# Nanobody recognition of a THUMP domain

The target is the THUMP domain of the probable tRNA sulfurtransferase from Limosilactobacillus reuteri subsp. reuteri.

Target sequence: DQVMNRLKLVFGIQNFSPSIKVDKTFEATAEAAAQMIAEQVDKPITFKVETRRSDHQFAIDTFEMNNKLGGYLLDKFPDKLKVDVHHPDLTLRVEIRLNGIFLSSET

Starting nanobody, numbered sequentially along the chain: QLQLVESGGGLVQAGGSMRLSCAASGFTNYYGMGWHRQAPGKQRELVAKILLNTPYYDDSVKGRFTISRDNTKNTVYLQMNSLKVEDTAVYYCAATSFDNYEPITYWGQGTQVTVSS

The predicted pose of the binder on its target:
């Protein structure tokens, strides 16, 4: 952790999780995101949800995903999470592709 | 526009049961639904809410009330058993949404529940 933090300062490299692929439903996305928060967050932090959509035929657009997922997570983890869209401690990335939804985190 | 329509309220004797229903119509950009109540001279308080399929209850109703939803109809129900006089209140359906990272609560018109001894 200390070595990785020093590398981030020198090279601007941020800490990323591996992507997790889930079925293309809001329910699967929300469940996986909640698990990621439960596993990665042990003290109160700020966060945002950042969604990109390459599958433009998917029913949930990026604004709706940011809002629904963000609201769900805040309500589920009221003692762990607060929103900061400008300087979040954690960015939850959601990628909506033809073959699935991919979740990752960036600190 | 999101609209919430409650039904099922009325008069019931203490120890009885009653089921409230709330149907949501309009756009679906909300992440949770639930019930609040307001007794005369008191502030509105949370009774129960459901986030996806996970219910949460105020301690005063836990074990007596059950919230559920019908995933196909955008409808939530509140089954109220073992009713007490202190459950007398106007019950409001609520839906919670998030717009530009700010919570928004949408309210129904409310339905009166009166529990007589």
């Amino acid at each position: 952790d200390q070595v990785m933090n020093r590398l981030k300062l020198v090279f601007g490299i941020q800490n990323f999780s591996p992507s997790i692929k889930v079925d293309k439903t809001f329910e699967a996305t929300a469940e996986a995101a909640a698990q990621m928060i439960a596993e990665q967050v042990d003290k109160p932090i700020t966060f945002k949800v950042e969604t990109r959509r390459s599958d433009h035929q998917f029913a949930i657009d990026t604004f709706e995903m940011n809002n629904k997922l963000g609201g769900y997570l805040l309500d589920k983890f009221p003692d762990k999470l607060k929103v900061d869209v400008h300087h979040p401690d954690l960015t939850l990335r959601v990628e909506i592709r033809l073959n699935g939804i991919f979740l990752s985190s960036e600190t | 526009q999101l609209q919430l329509v409650e039904s099922g309220g009325g008069l019931v004797q203490a120890g009885g049961s009653m089921r409230l229903s709330c149907a949501a119509s309009g756009f679906t950009n909300y992440y949770g639904m639930g019930w609040h109540r307001q007794a005369p001279g008191k502030q509105r308080e949370l009774v129960a809410k459901i986030l996806l399929n996970t219910p949460y209850y105020d301690d005063s109703v836990k074990g007596r009330f059950t919230i559920s939803r019908d995933n196909t109809k955008n409808t939530v129900y509140l089954q109220m058993n073992s009713l007490k006089v202190e459950d007398t209140a106007v019950y409001y359906c609520a839906a919670t949404s998030f717009d530009n990272y700010e919570p928004i609560t949408y309210w129904g018109q409310g339905t009166q529940v009166t529990v007589s001894s």

All structures and binding effects here are model predictions, and experiments might show otherwise.

## CDR2 and CDR3 contacts

The first variant changes the binder's L to Q at position 51, in CDR2, and is expected to reduce affinity. L51 rests against target Y72 and D75, whereas the glutamine variant cannot be placed reliably. A polar amide probably covers the tyrosine ring less well than leucine does. The starting design remains the incumbent, the best so far.

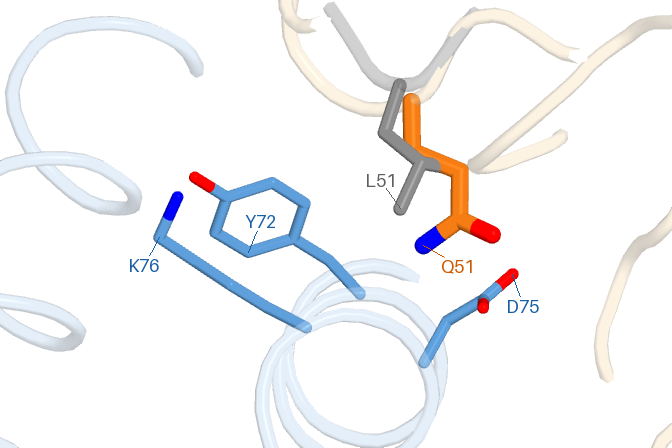
L to Q at position 51, overlaid on the earlier pose near target Y72, D75 and K76, with the old side chain gray, the new one orange and target residues blue. These views use one predicted model apiece and draw its polar contacts as dashes; the description keeps to bonds found in a majority of the models.

Changing Y to V at position 101, in CDR3, leaves predicted affinity about the same. The tyrosine lies against target V83 and V85, while valine only grazes V83. A smaller nonpolar group apparently suffices here, but the incumbent stays.

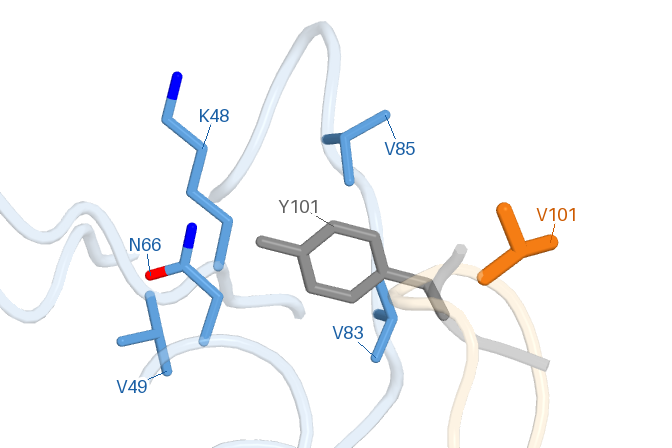
Y to V at position 101, with target V83 and V85.

With Y to N at position 101, the design scores below the incumbent. The tyrosine's contacts with target V83 and V85 give way to an uncertain binding mode. Since valine is tolerated, the likely problem is asparagine's polarity beside these hydrophobic residues, more than its size.

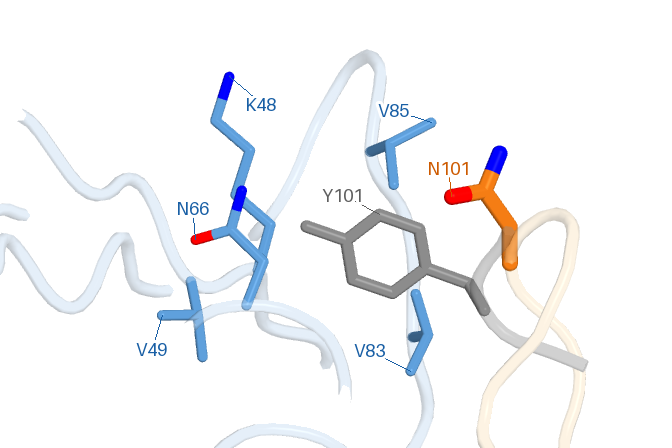
Y to N at position 101, with target V83 and V85.

The next variant combines K to R at position 49, F to T at position 98 and Y to L at position 101, and underperforms in silico. In the incumbent, K49 forms a salt bridge with target D75, F98 covers target N67, G70, G71, L74 and V83, and Y101 meets the two target valines. No dependable complex emerges for the variant. Removing two rings may be costly, but the mutations cannot be judged separately.

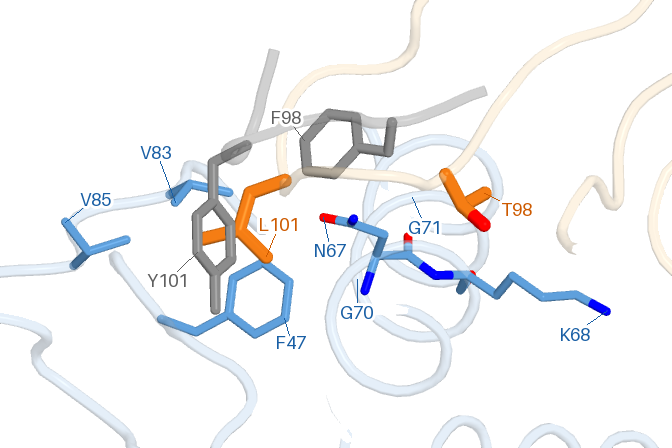
F to T at position 98 and Y to L at position 101, overlaid on the earlier pose near target N67, G71, V83 and V85.

## The CDR1 rim and position 51

Mutating N to Y at position 29, in CDR1, brings a predicted loss. The asparagine brushes target E64, N67 and K68; with tyrosine, the binder's placement becomes unclear. A bulky, rigid ring may be hard to accommodate at this polar rim.

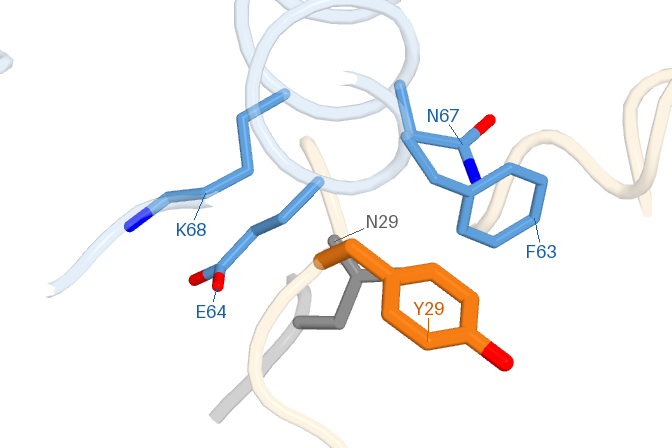
N to Y at position 29, with target E64, N67 and K68.

The variant with L to G at position 51 comes out behind in the prediction. Glycine removes the side chain that meets target Y72 and D75, and the model finds no convincing arrangement. Lost packing and a more flexible loop could both contribute.

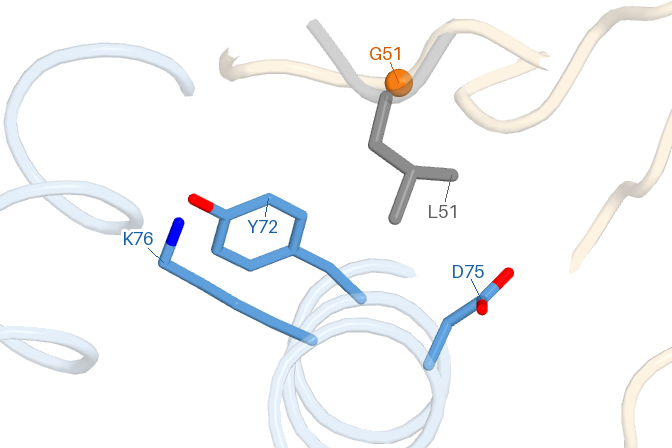
L to G at position 51, overlaid on the earlier pose near target Y72, D75 and K76.

L to D at position 51 is expected to reduce affinity as well. The new geometry is unresolved, but aspartate in leucine's place would bring a negative charge close to target D75. Together, glutamine, glycine and aspartate suggest that this site needs nonpolar bulk against target Y72.

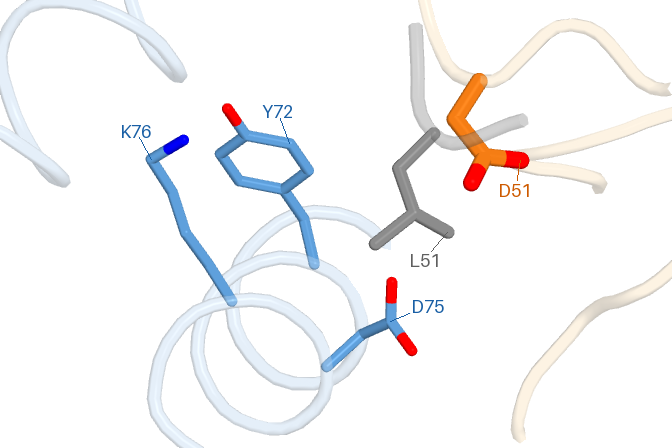
L to D at position 51, with target Y72, D75 and K76.

## CDR3 and its neighboring loops

Three CDR3 mutations come together: F to Y at position 98, D to I at position 99 and N to L at position 100. The variant outperforms the incumbent in silico. Y98 keeps a ring against target G71 and L74, a narrower footprint than phenylalanine's. D99 and N100 only skim target N67; of their replacements, I99 lightly touches target F63 and N67, and L100 settles against F63. Covering that aromatic residue with an aliphatic side chain plausibly helps, although no mutation is isolated. All three carry forward in the new incumbent.

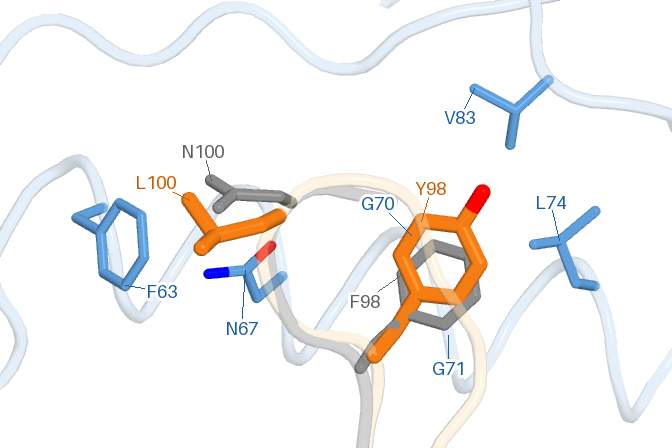
F to Y at position 98 and N to L at position 100, with target F63, N67, G71 and L74.

A variant with Y to F at position 98, I to T at position 99 and L to G at position 100 scores below this incumbent. Its contacts cannot be assigned with confidence. Glycine has nothing to replace leucine against target F63, consistent with that contact mattering, though the changes at 98 and 99 may share responsibility.

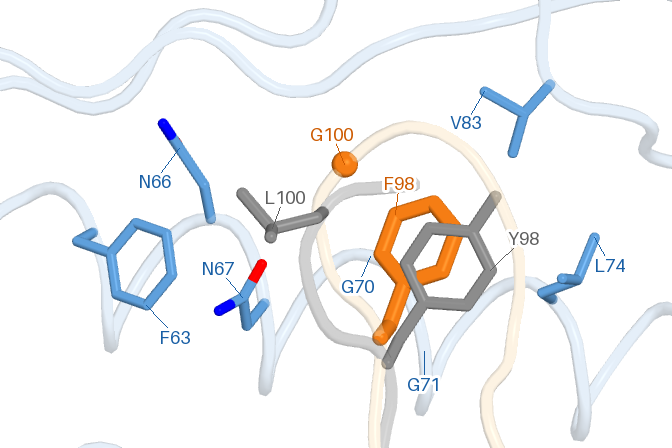
Y to F at position 98 and L to G at position 100, with target F63, N67, G71 and L74.

Combining Y to I at position 31, L to K at position 51 and Y to T at position 98 gives a large predicted loss. The incumbent's Y31, in CDR1, lies across target G71, Y72 and D75, with L51 and Y98 covering overlapping parts of the same helix. The variant has no well-defined placement, perhaps because packing is disturbed in all three loops at once.

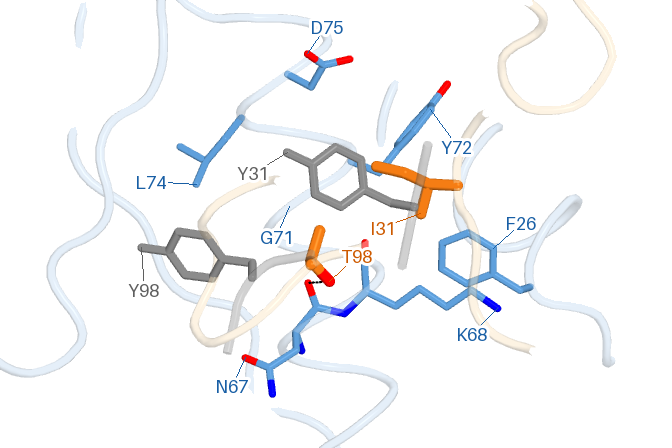
Y to I at position 31 and Y to T at position 98, with target G71, Y72, L74 and D75.

Y to S at position 101 comes out far behind in the prediction. The incumbent's tyrosine contacts target V85, while the serine variant yields no trustworthy complex. As with asparagine, a small polar group seems a poor partner for this hydrophobic patch.

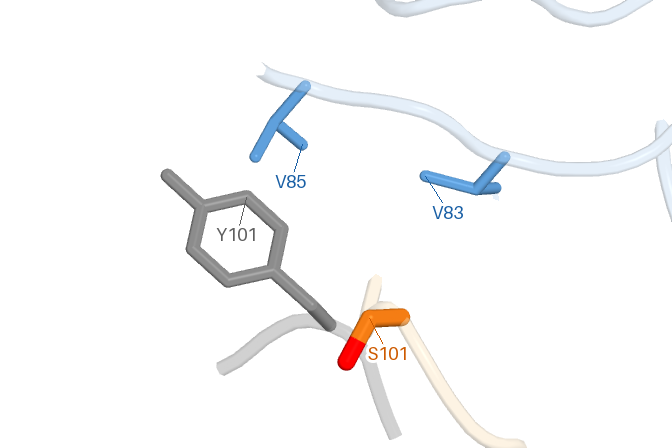
Y to S at position 101, overlaid on the earlier pose near target V83 and V85.

Together, N to F at position 29, L to V at position 52 and Y to L at position 98 are expected to reduce affinity sharply. In the incumbent, N29 meets target E64, L52 meets target F26 and Y72, and Y98 meets target G71 and L74. What replaces these contacts is uncertain. Leucine may fit less well than a flat ring over the target's glycine, but the result cannot be pinned on one mutation.

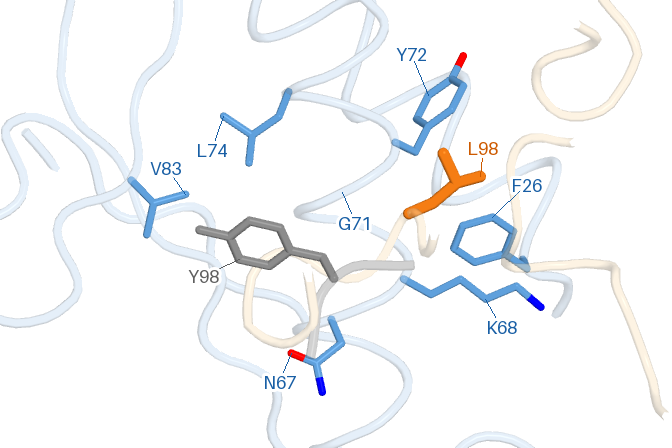
Y to L at position 98, overlaid on the earlier pose near target N67, G71, L74 and V83.

## CDR1 and CDR2 against the helices

N to L at position 29 scores level with the incumbent. Leucine keeps the contact with target E64 and adds one with target F26. The extra packing brings no evident benefit, and the mutation is not retained.

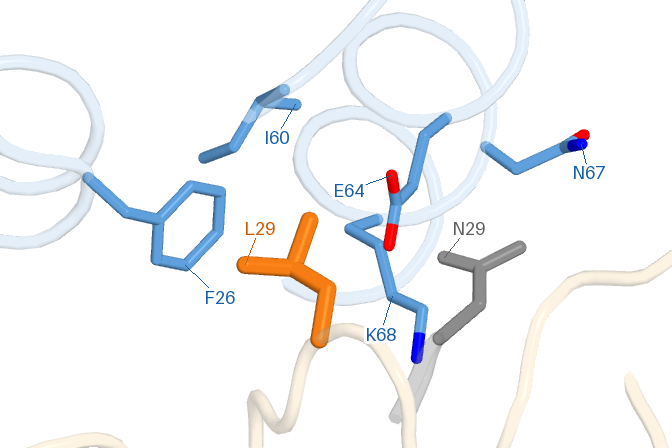
N to L at position 29, with target F26 and E64.

With L to Y at position 52, in CDR2, the design underperforms greatly in silico. Leucine fits against target F26 and Y72, but the tyrosine variant has no reliable binding mode. The space beside these two rings may be too tight for a third.

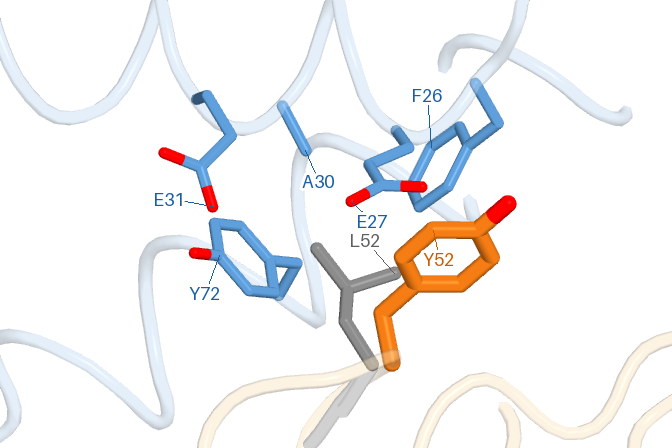
L to Y at position 52, with target F26, E27 and Y72.

A large predicted loss follows from Y to R at position 31. Tyrosine spans target G71, Y72 and D75. Arginine could in principle pair with the aspartate, yet the model cannot position the variant securely. The ring's broad surface probably matters more here than complementary charge.

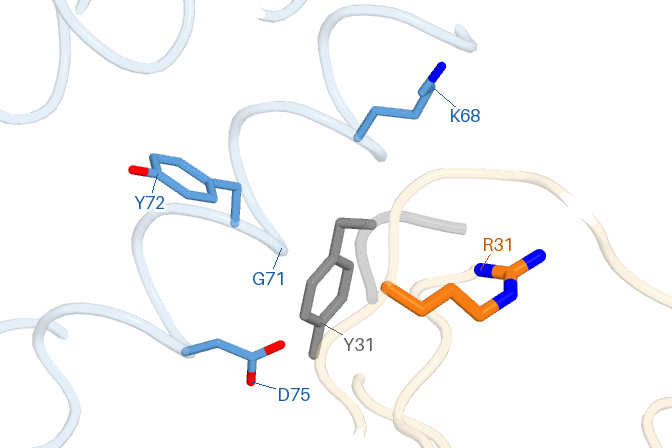
Y to R at position 31, with target G71, Y72 and D75.

On its own, L to V at position 52 is expected to enhance affinity. Valine keeps the contact with target Y72 and exchanges target F26 for E27. Its shorter side chain may let the loop seat more comfortably. The earlier loss in a variant containing this mutation therefore probably reflects its companions or the combination. The valine variant becomes the incumbent.

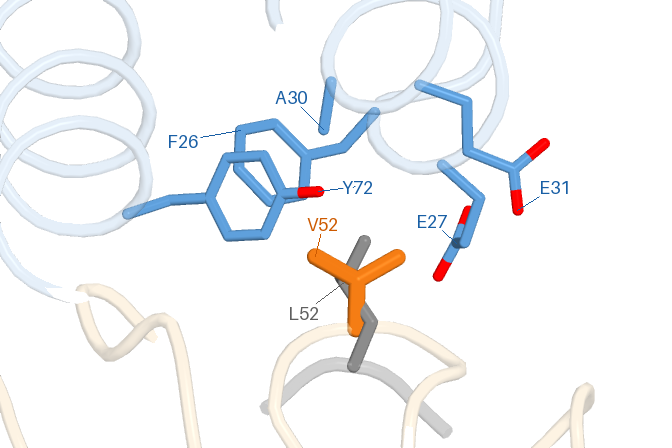
L to V at position 52, with target F26, E27 and Y72.

V to M at position 52 scores below the new incumbent. Methionine reaches target F26 and A30 as well as E27 and Y72, but hydrogen bonds disappear elsewhere: from binder Y31 to target D75, and from the binder's L100 backbone to target N67. The longer side chain may gain its local contacts by shifting the rest of the interface.

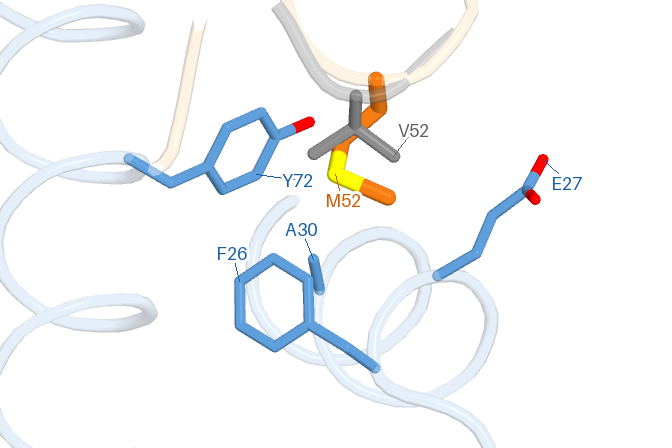
V to M at position 52, with target F26, E27, A30 and Y72.

Changing N to D at position 53, also in CDR2, produces a predicted loss. Asparagine sits lightly against target E27 and E31, whereas aspartate holds no lasting contact, plausibly because both glutamates repel it. Binder N29 also loses its packing against target E64, and the same hydrogen bonds from binder Y31 and L100 are lost.

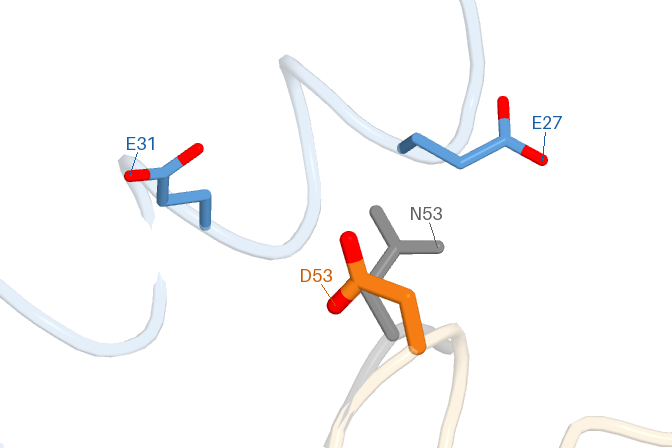
N to D at position 53, with target E27 and E31.

## The base of CDR3

The variant with T to Y at position 96 comes out far ahead in the prediction. Neither residue makes a persistent contact with the target, and the hydrogen bond from the binder's L100 backbone to target N67 is lost, so the contacts do not explain the gain. The ring might support the conformation of CDR3 from within the nanobody. The mutation is carried forward.

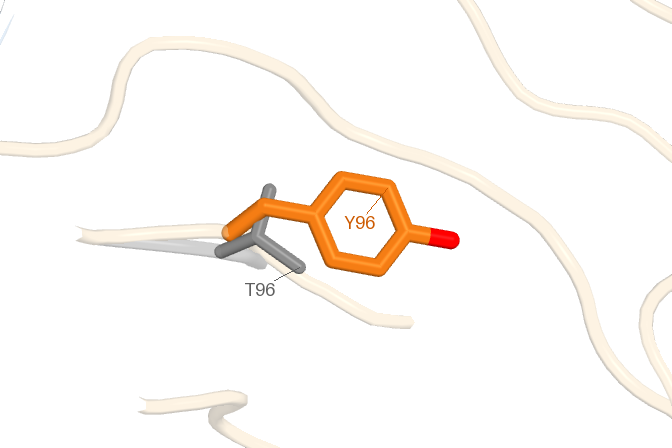
T to Y at position 96, with no target residue near enough to be drawn.

## What the target favors

The best design overall is this last variant: QLQLVESGGGLVQAGGSMRLSCAASGFTNYYGMGWHRQAPGKQRELVAKILVNTPYYDDSVKGRFTISRDNTKNTVYLQMNSLKVEDTAVYYCAAYSYILYEPITYWGQGTQVTVSS

It differs from the start by V52, Y96, Y98, I99 and L100, and far outperforms it in silico. Its interface is predicted with moderate confidence.

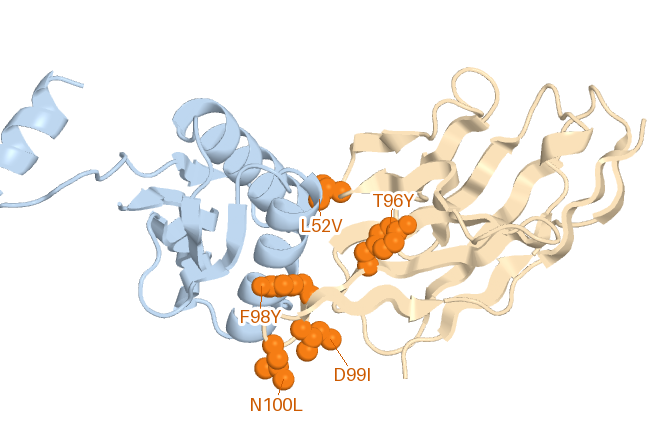
The whole final complex, with the target pale blue, the binder pale orange and the side chains that differ from the start as orange spheres.

The predictions favor aromatic and aliphatic cover for the target helix running from F63 to K76. Binder Y31 lies over target G71 and Y72 and hydrogen-bonds to D75, which also pairs with the positive charge of binder K49. Binder L51 supplies nonpolar bulk against target Y72. In CDR3, Y98 lays a ring across target G70, G71 and L74, and L100 covers target F63, though these two are favored only as a set with I99. Position 101 needs nonpolar surface near target V83 and V85, from tyrosine or, in the starting background, valine.

Toward the target's E27 helix, the predictions prefer compact valine at binder position 52 and neutral asparagine at 53, which hydrogen-bonds to target E31. Binder K73 rests against target E27 and binder Y56 hydrogen-bonds to target K76, although no variant tests either. Tyrosine is strongly favored at position 96 despite making no sustained target contact.

The choices to avoid, according to the predictions, are polar residues or glycine at 51, small polar residues at 101, long or bulky side chains at 52, tyrosine at 29, arginine at 31, and aspartate facing the target's acidic residues.